# Fitting a nanobody to a DUF4332 protein

The surface this nanobody covers is mostly helical, with charged and oily side chains next to a loop that carries a proline and a phenylalanine. It belongs to a DUF4332 domain-containing protein from Candidatus Lokiarchaeota archaeon. Every structure and binding effect described here is computed rather than measured.

Target sequence: MEIIKYLGDLLAEKLDIKPAAARGLLKLGIMDRFGPFKVLNQLNFNDYKEVIQHEVKNRLELLEISNIEAIIEWLINSLVENQSIITLGEV

Starting nanobody: QVQLVESGGGSVQAGGSLRLSCAASGVIDDILAMGWFRQAPGKQREFVAAIILAGGRTYYADSVKGRFTITRDNAKNTMYLQMDSLKPEDTAVYYCNADDPDWYSEEEQYWGQGTQVTVSS

Predicted starting complex, target first:
């Protein structure tokens, strides 16, 4: 399971939006930082953390989402709890 | 399902210009990004340029930066690659590429058939 798919599905429940839209937001965050078509198995934990803290946050601000700080904190905690998904992708 | 059709390839002399086109059709509403890759014989496919459709931000490989320009016509669902100051090392098959609208893995991308660009000295 891709970490982005896992976090995106959880985010969709949090925001009450379609899972594809939530995964798209995370994907856009990665694209904003690294450009499109970056090979995801080359991203480490710090890369995902930085994307969530900056690029995903920026995208949520553009959508005028409320409680952004809480959402970002929740995403980071979820990333930490599931970082083994990322480590397996690095091999 | 997304279909991508490249055109505009051909042969030019070094220093010349070409403009590639990539027309997208099918289920295209949720495409997030489009781009160009190229592959010379016996080499790995390499990134050339990309555009993120929301916001229009562009990205270029260092080898083409300043010489190539990627643009998009939203009304025609067509992406363009303007290639100026062409060099023999730009010789390759150029592929148009788009992300899968329902993407949740890097293996779900759409590719065109490719168009040949040949730059002679």
């Amino acid at each position: 399971m891709e970490i982005i798919k896992y976090l995106g599905d959880l985010l969709a429940e949090k925001l009450d939006i379609k899972p594809a839209a939530a995964r798209g937001l995370l994907k856009l965050g990665i694209m904003d930082r690294f450009g499109p078509f970056k090979v995801l198995n080359q991203l480490n934990f710090n890369d995902y953390k930085e994307v969530i803290q900056h690029e995903v946050k920026n995208r949520l601000e553009l959508l005028e989402i409320s409680n952004i700080e809480a959402i970002i904190e929740w995403l980071i905690n979820s990333l930490v709890e599931n970082q083994s998904i990322i480590t397996l992708g690095e091999v | 399902q997304v279909q991508l059709v490249e055109s505009g390839g051909g042969s030019v002399q070094a220093g010349g210009s070409l403009r590639l086109s990539c027309a997208a059709s099918g289920v295209i509403d949720d495409i997030l990004a489009m781009g160009w890759f190229r592959q010379a014989p016996g080499k790995q496919r390499e990134f050339v340029a990309a555009i993120i459709l929301a916001g229009g931000r562009t990205y270029y490989a260092d080898s083409v930066k300043g010489r190539f320009t990627i643009t998009r016509d939203n009304a025609k669902n067509t992406m363009y690659l303007q290639m100026d100051s062409l060099k023999p090392e730009d010789t390759a098959v150029y592929y148009c590429n788009a992300d899968d609208p329902d993407w949740y893995s890097e293996e779900e991308q759409y590719w065109g058939q490719g168009t040949q660009v040949t730059v002679s000295s």

Numbering runs sequentially along each chain, with no antibody scheme. Each round builds on the best design so far and is judged against it.

## Round 1: M34F, I52N and W103Y

Problem: The binder's Met34 (CDR1) grazes target Phe37, Ile52 (CDR2) rests on target Met31 and Pro36, and Trp103 (CDR3) meets target Ile4, Lys27 and Leu40. What if they become phenylalanine, asparagine and tyrosine?

Solution: The result is a predicted loss. The binder can no longer be placed reliably, and no single swap can be blamed.

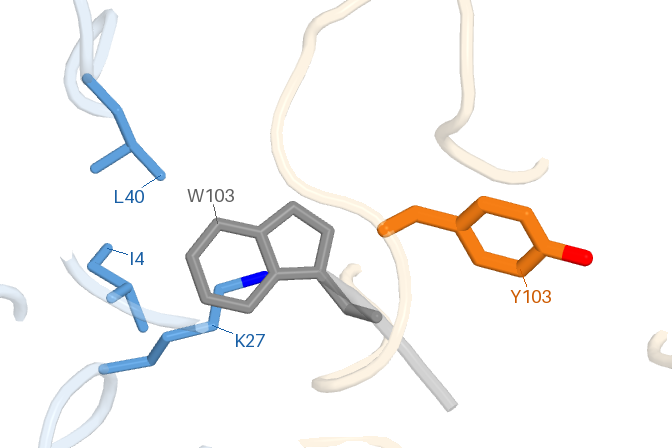
W103Y beside target Ile4, Lys27 and Leu40, with the old side chain gray, the new one orange and target residues blue. Each close-up shows one of several predicted models, with close polar atoms joined by dashes; the text follows the consensus of the predictions, so the two can differ.

## Round 2: Q109L

Problem: Gln109 in CDR3 lies against target Phe37. How does leucine compare?

Solution: It brings a predicted gain and is carried forward. Leu109 touches the same ring, which probably suits a hydrocarbon better than a polar amide. Elsewhere, binder Leu32 picks up target Gly24 and binder Pro101 reaches target Arg23 and Gly24, while binder Ala33 and Tyr104 leave target Pro36 and Lys5, respectively.

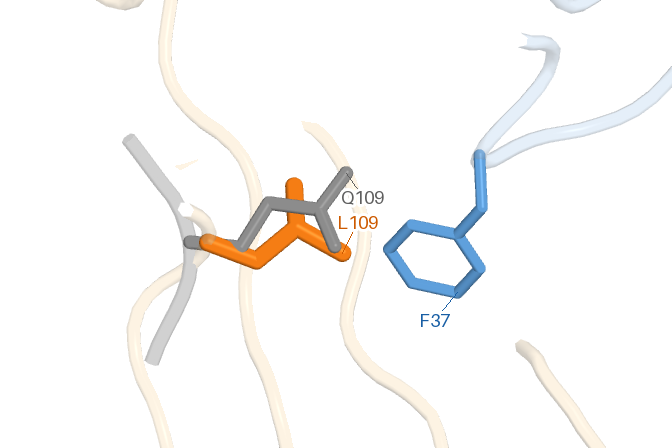
Q109L next to target Phe37.

## Round 3: D100T

Problem: Asp100 in CDR3 hydrogen-bonds to target Lys27 through its backbone. What does threonine do here?

Solution: The prediction hardly moves, so aspartate stays. The bond persists, presumably because it does not involve the binder's side chain.

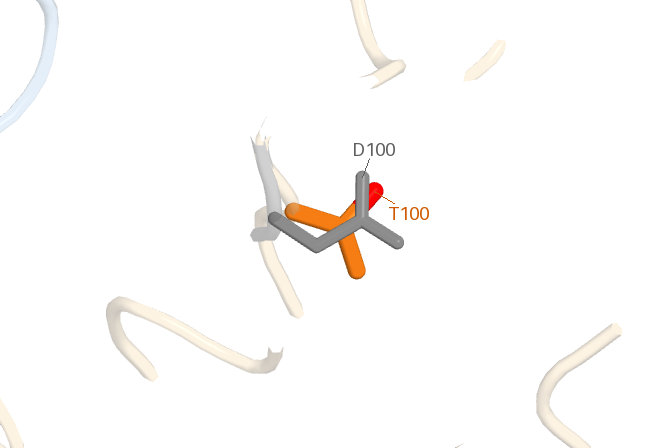
D100T, with no target residue near enough to draw.

## Round 4: I52V

Problem: Binder Ile52 sits against target Met31 and Pro36. What happens with valine, one carbon smaller?

Solution: It is a predicted tie, and isoleucine remains. Valine reaches both partners, suggesting that the extra carbon is dispensable.

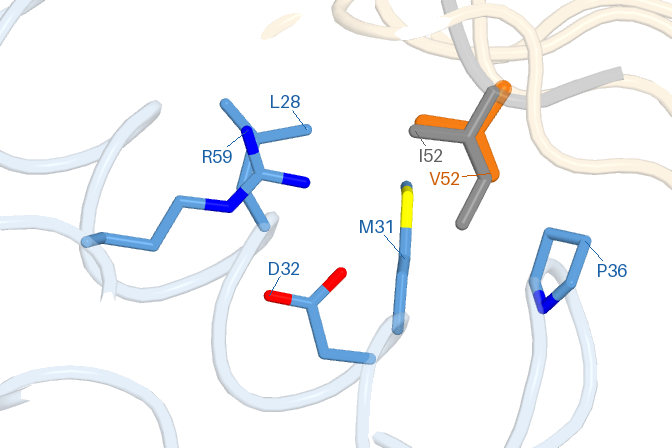
I52V among target Leu28, Met31, Asp32, Pro36 and Arg59.

## Round 5: G35R

Problem: Gly35 in CDR1 only brushes target Phe37. How does a long, charged arginine fare?

Solution: A large predicted loss follows, with no dependable model of the complex. There is probably too little room for arginine beside the target's ring.

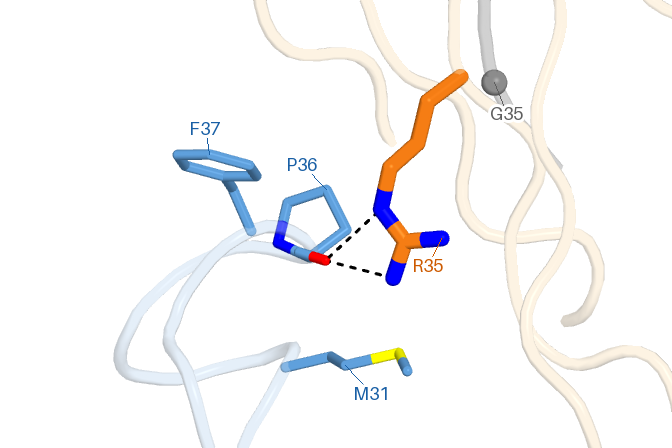
G35R with target Met31, Pro36 and Phe37.

## Round 6: Y104H

Problem: Tyr104 in CDR3 makes glancing contact with target Glu2. What changes with histidine?

Solution: There is no clear predicted gain or loss, and tyrosine stays. His104 has no consistent partner, so that light contact seems to contribute little.

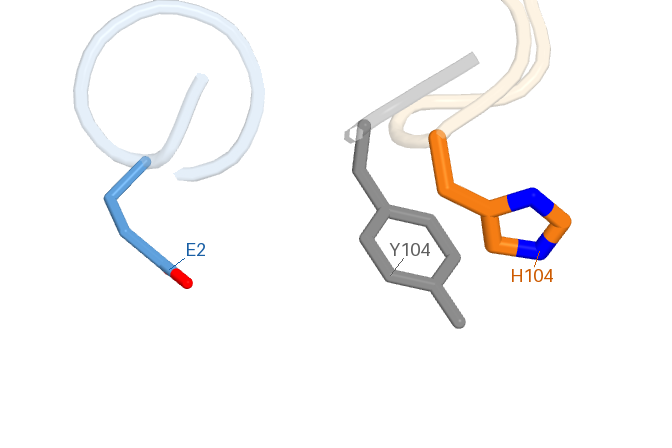
Y104H near target Glu2.

## Round 7: I52L

Problem: Binder Ile52 still leans on target Met31 and Pro36. What about its isomer, leucine?

Solution: Leucine gives a predicted loss and leaves the binder's placement uncertain. Isoleucine and valine both branch right next to the backbone, whereas leucine branches farther out, so shape may matter more than size here.

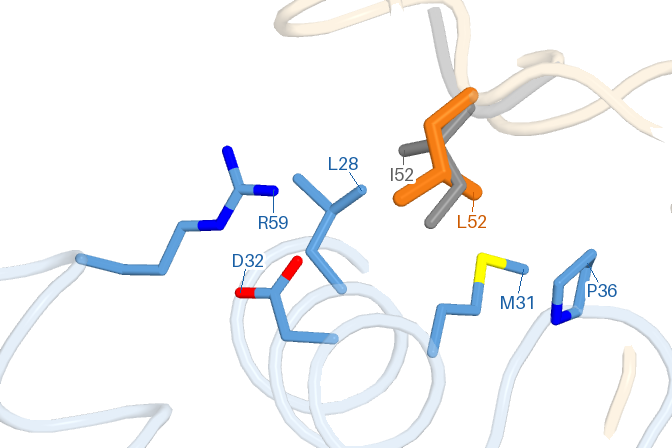
I52L among target Leu28, Met31, Asp32, Pro36 and Arg59.

## Round 8: D100E

Problem: Binder Asp100 holds target Lys27 with a backbone hydrogen bond. Does the longer glutamate make a difference?

Solution: It does, as a predicted loss. The bond survives, but binder Pro101 slips off target Arg23. That contact also disappears in the neutral I52V round, so the contacts leave this result unexplained.

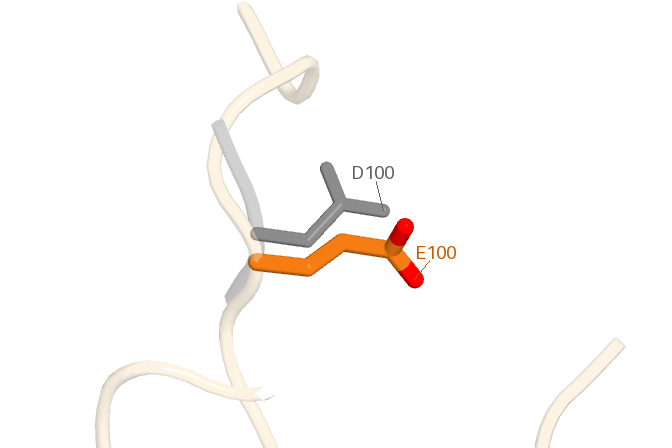
D100E, with no target residue in drawing range.

## Round 9: D102S

Problem: Asp102 in CDR3 forms a salt bridge with target Arg23. What does a small, neutral serine bring?

Solution: This swap is a predicted loss. Ser102 merely skims target Ala20 and Arg23. Binder Tyr104 now touches that arginine, but apparently cannot make up for the missing charge pair.

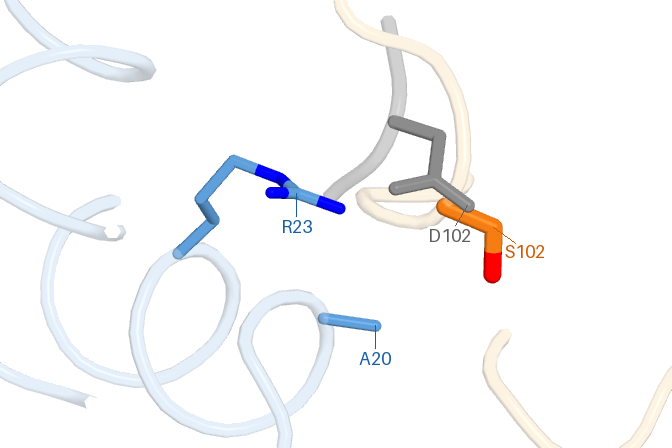
D102S beside target Ala20 and Arg23.

## Round 10: A33Y

Problem: Ala33 in CDR1 nestles against target Met31 and Phe37. How does an aromatic tyrosine do among these oily neighbors?

Solution: The predicted loss is large, and no trustworthy arrangement of the complex emerges. Alanine likely fills a space too tight for a ring.

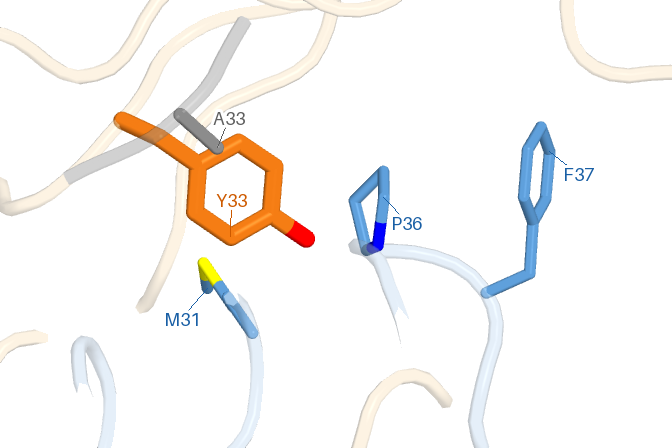
A33Y with target Met31, Pro36 and Phe37.

## Round 11: L32I, D99Q and L109P

Problem: Leu32 in CDR1 covers target Gly24, Lys27, Leu28 and Met31. In CDR3, Asp99 forms a salt bridge with target Lys27 and touches target Met31 and Phe37, while binder Leu109 also meets that ring. What if they become isoleucine, glutamine and proline?

Solution: Together they cause a large predicted loss, with no reliable placement. Altered branching, the missing charge or a backbone strained by proline could each be responsible.

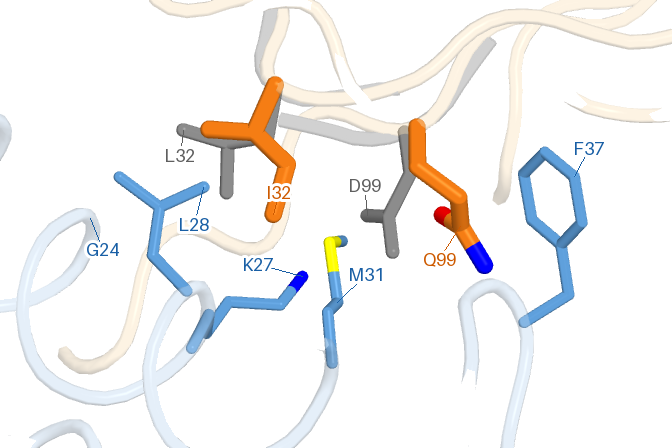
L32I and D99Q laid onto the earlier design's pose, with target Gly24, Lys27, Leu28, Met31 and Phe37.

## Round 12: G35L, R57A and P101V

Problem: Binder Gly35 grazes target Phe37, Arg57 (CDR2) hydrogen-bonds to the backbone of target Asp32, and Pro101 (CDR3) lies across target Ala20, Arg23 and Gly24. How do leucine, alanine and valine perform in their places?

Solution: The trio produces a steep predicted loss, and the modelled complex is too uncertain to read. Crowding at binder position 35 would fit with G35R, though these swaps cannot be separated.

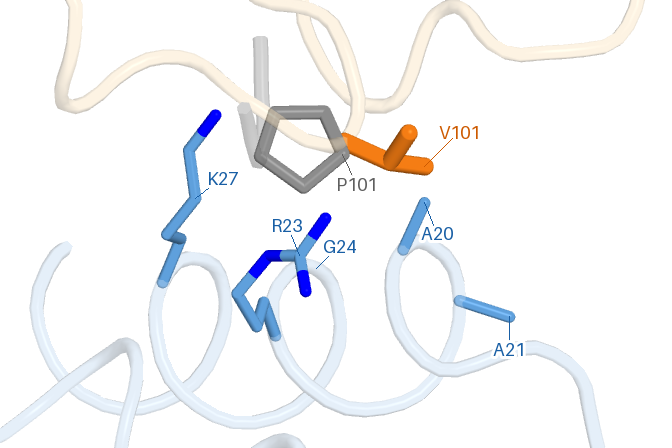
P101V facing target Ala20, Ala21, Arg23, Gly24 and Lys27.

## Round 13: P101Y

Problem: Binder Pro101 rests on the target helix at Ala20, Arg23 and Gly24. What does tyrosine's larger ring do?

Solution: It yields a predicted loss. Tyr101 retains only target Gly24, and binder Leu32 loses touch with that glycine. Compact proline seems a closer match for this stretch of helix.

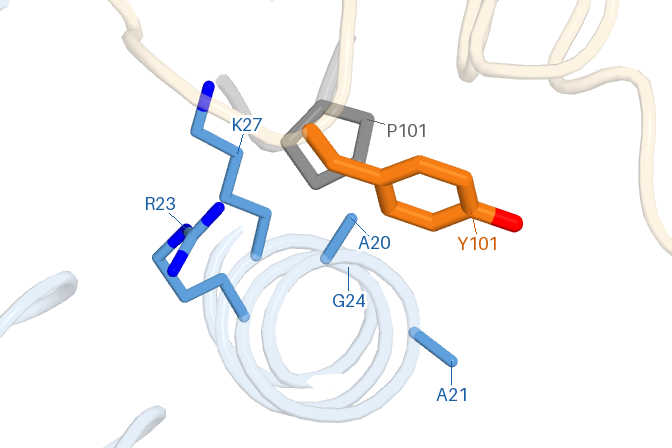
P101Y facing target Ala20, Ala21, Arg23, Gly24 and Lys27.

## Round 14: W103L

Problem: In the best design so far, binder Trp103 only lightly touches target Lys27 and Leu40. What happens with the smaller leucine?

Solution: A large predicted gain makes this the best design so far. The backbone of Leu103 hydrogen-bonds to target Lys27, although binder Ile52 loses target Pro36. Removing a bulky, underused ring may let the loop settle against the lysine.

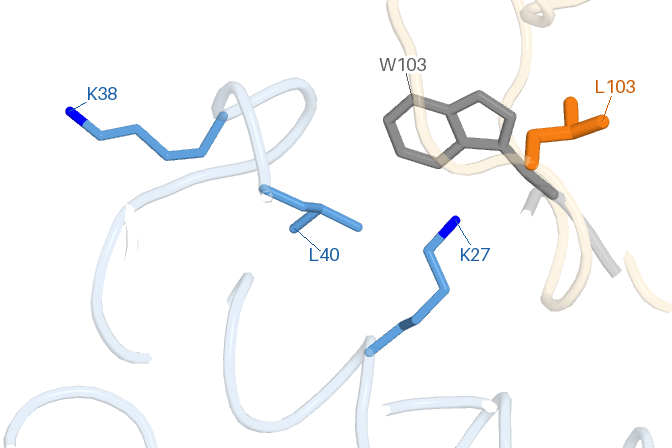
W103L near target Lys27, Lys38 and Leu40.

## Round 15: I28T, A54S and D100A

Problem: Ile28 in CDR1 has no lasting target contact. Ala54 (CDR2) and Asp100 (CDR3) make backbone hydrogen bonds to target Arg59 and Lys27, respectively. What comes of threonine, serine and alanine here?

Solution: The set earns a predicted gain, and all three are kept. Binder Thr28 still lacks a steady partner, Ser54 hydrogen-bonds to target Arg59, and Ala100 preserves the backbone bond. Binder Ile52 also recovers target Pro36. Serine's hydroxyl may help, but no variant isolates it.

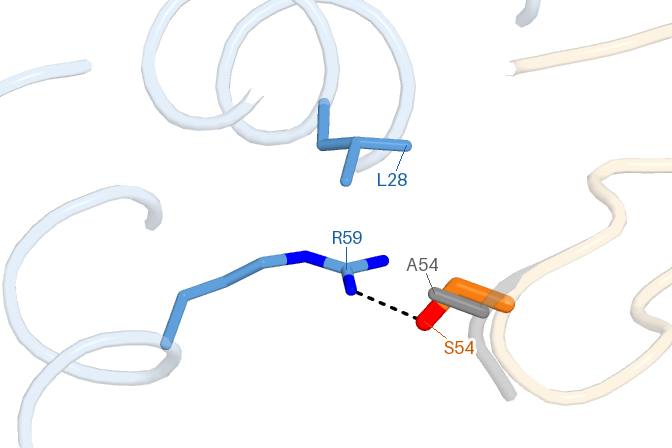
A54S beside target Leu28 and Arg59.

## Round 16: P101E

Problem: Binder Pro101 contacts target Ala20, Gly24 and the positively charged Arg23. How does a negative glutamate fare?

Solution: The outcome is a predicted loss. Glu101 touches target Ala20 and Gly24 but forms no salt bridge. Like tyrosine, it gives up the arginine, again suggesting that proline's shape matters.

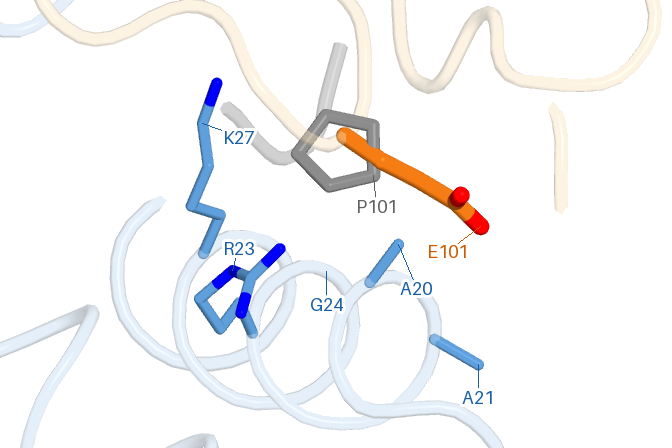
P101E facing target Ala20, Ala21, Arg23, Gly24 and Lys27.

## Round 17: A100P

Problem: The backbone of binder Ala100 hydrogen-bonds to target Lys27. What does a rigid proline change?

Solution: It brings a large predicted loss. The bond remains, but neighboring Pro101 comes away from target Ala20, Arg23 and Gly24. Consecutive prolines probably force the loop into a less suitable shape.

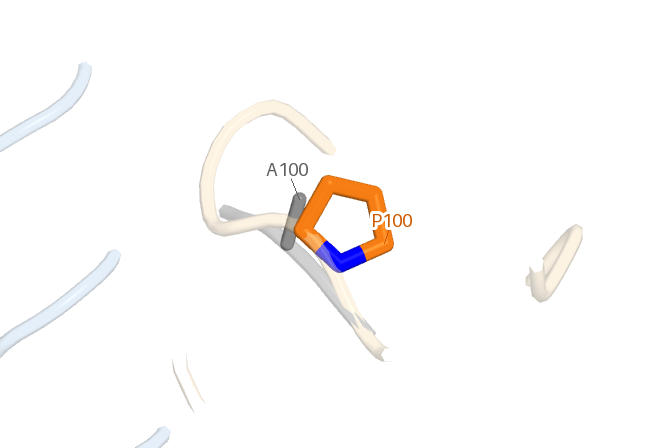
A100P, with no target residue close enough to show.

## The final design

The best design overall comes from round 15 and carries I28T, A54S, D100A, W103L and Q109L. It shows a large predicted gain over the start, and its interface is modelled with confidence.

Final sequence: QVQLVESGGGSVQAGGSLRLSCAASGVTDDILAMGWFRQAPGKQREFVAAIILSGGRTYYADSVKGRFTITRDNAKNTMYLQMDSLKPEDTAVYYCNADAPDLYSEEELYWGQGTQVTVSS

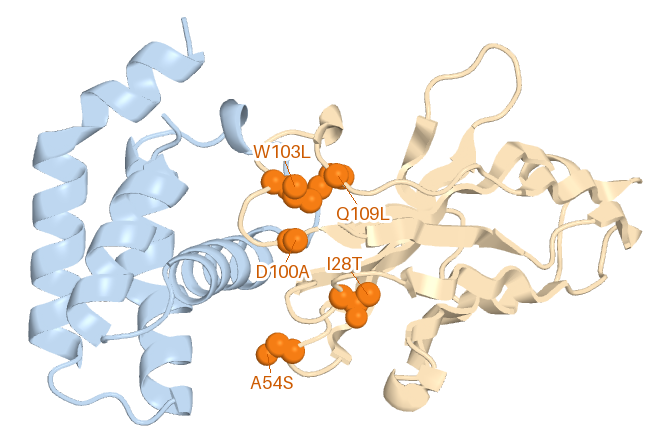
The final complex, with the target pale blue, the binder pale orange and side chains that differ from the start as orange spheres.

## What this target wants from a binder

Around target Met31, Pro36 and Phe37, the predictions favor closely fitted, mostly nonpolar side chains. The binder supplies leucine at 32 and 109, alanine at 33, and isoleucine or valine at 52, with glycine at 35 apparently leaving room. Its Phe37, Ala50, Tyr59 and Asn97 also line this patch, though no swap tests them.

For the target's positive charges, the favored design offers acids and hydrogen-bond partners. Binder Asp102 pairs with target Arg23 and binder Asp99 with target Lys27, though only Asp102 is tested alone. That lysine also meets the binder's backbone at 100, where alanine, aspartate and threonine appear acceptable, and at 103, where leucine is strongly preferred to tryptophan. Binder Pro101 fits the helix, and Ser54 may help at target Arg59.

The predictions argue against bulk at binder positions 33 and 35, leucine at 52, glutamate or proline at 100, replacing Pro101, and removing the charge at 102.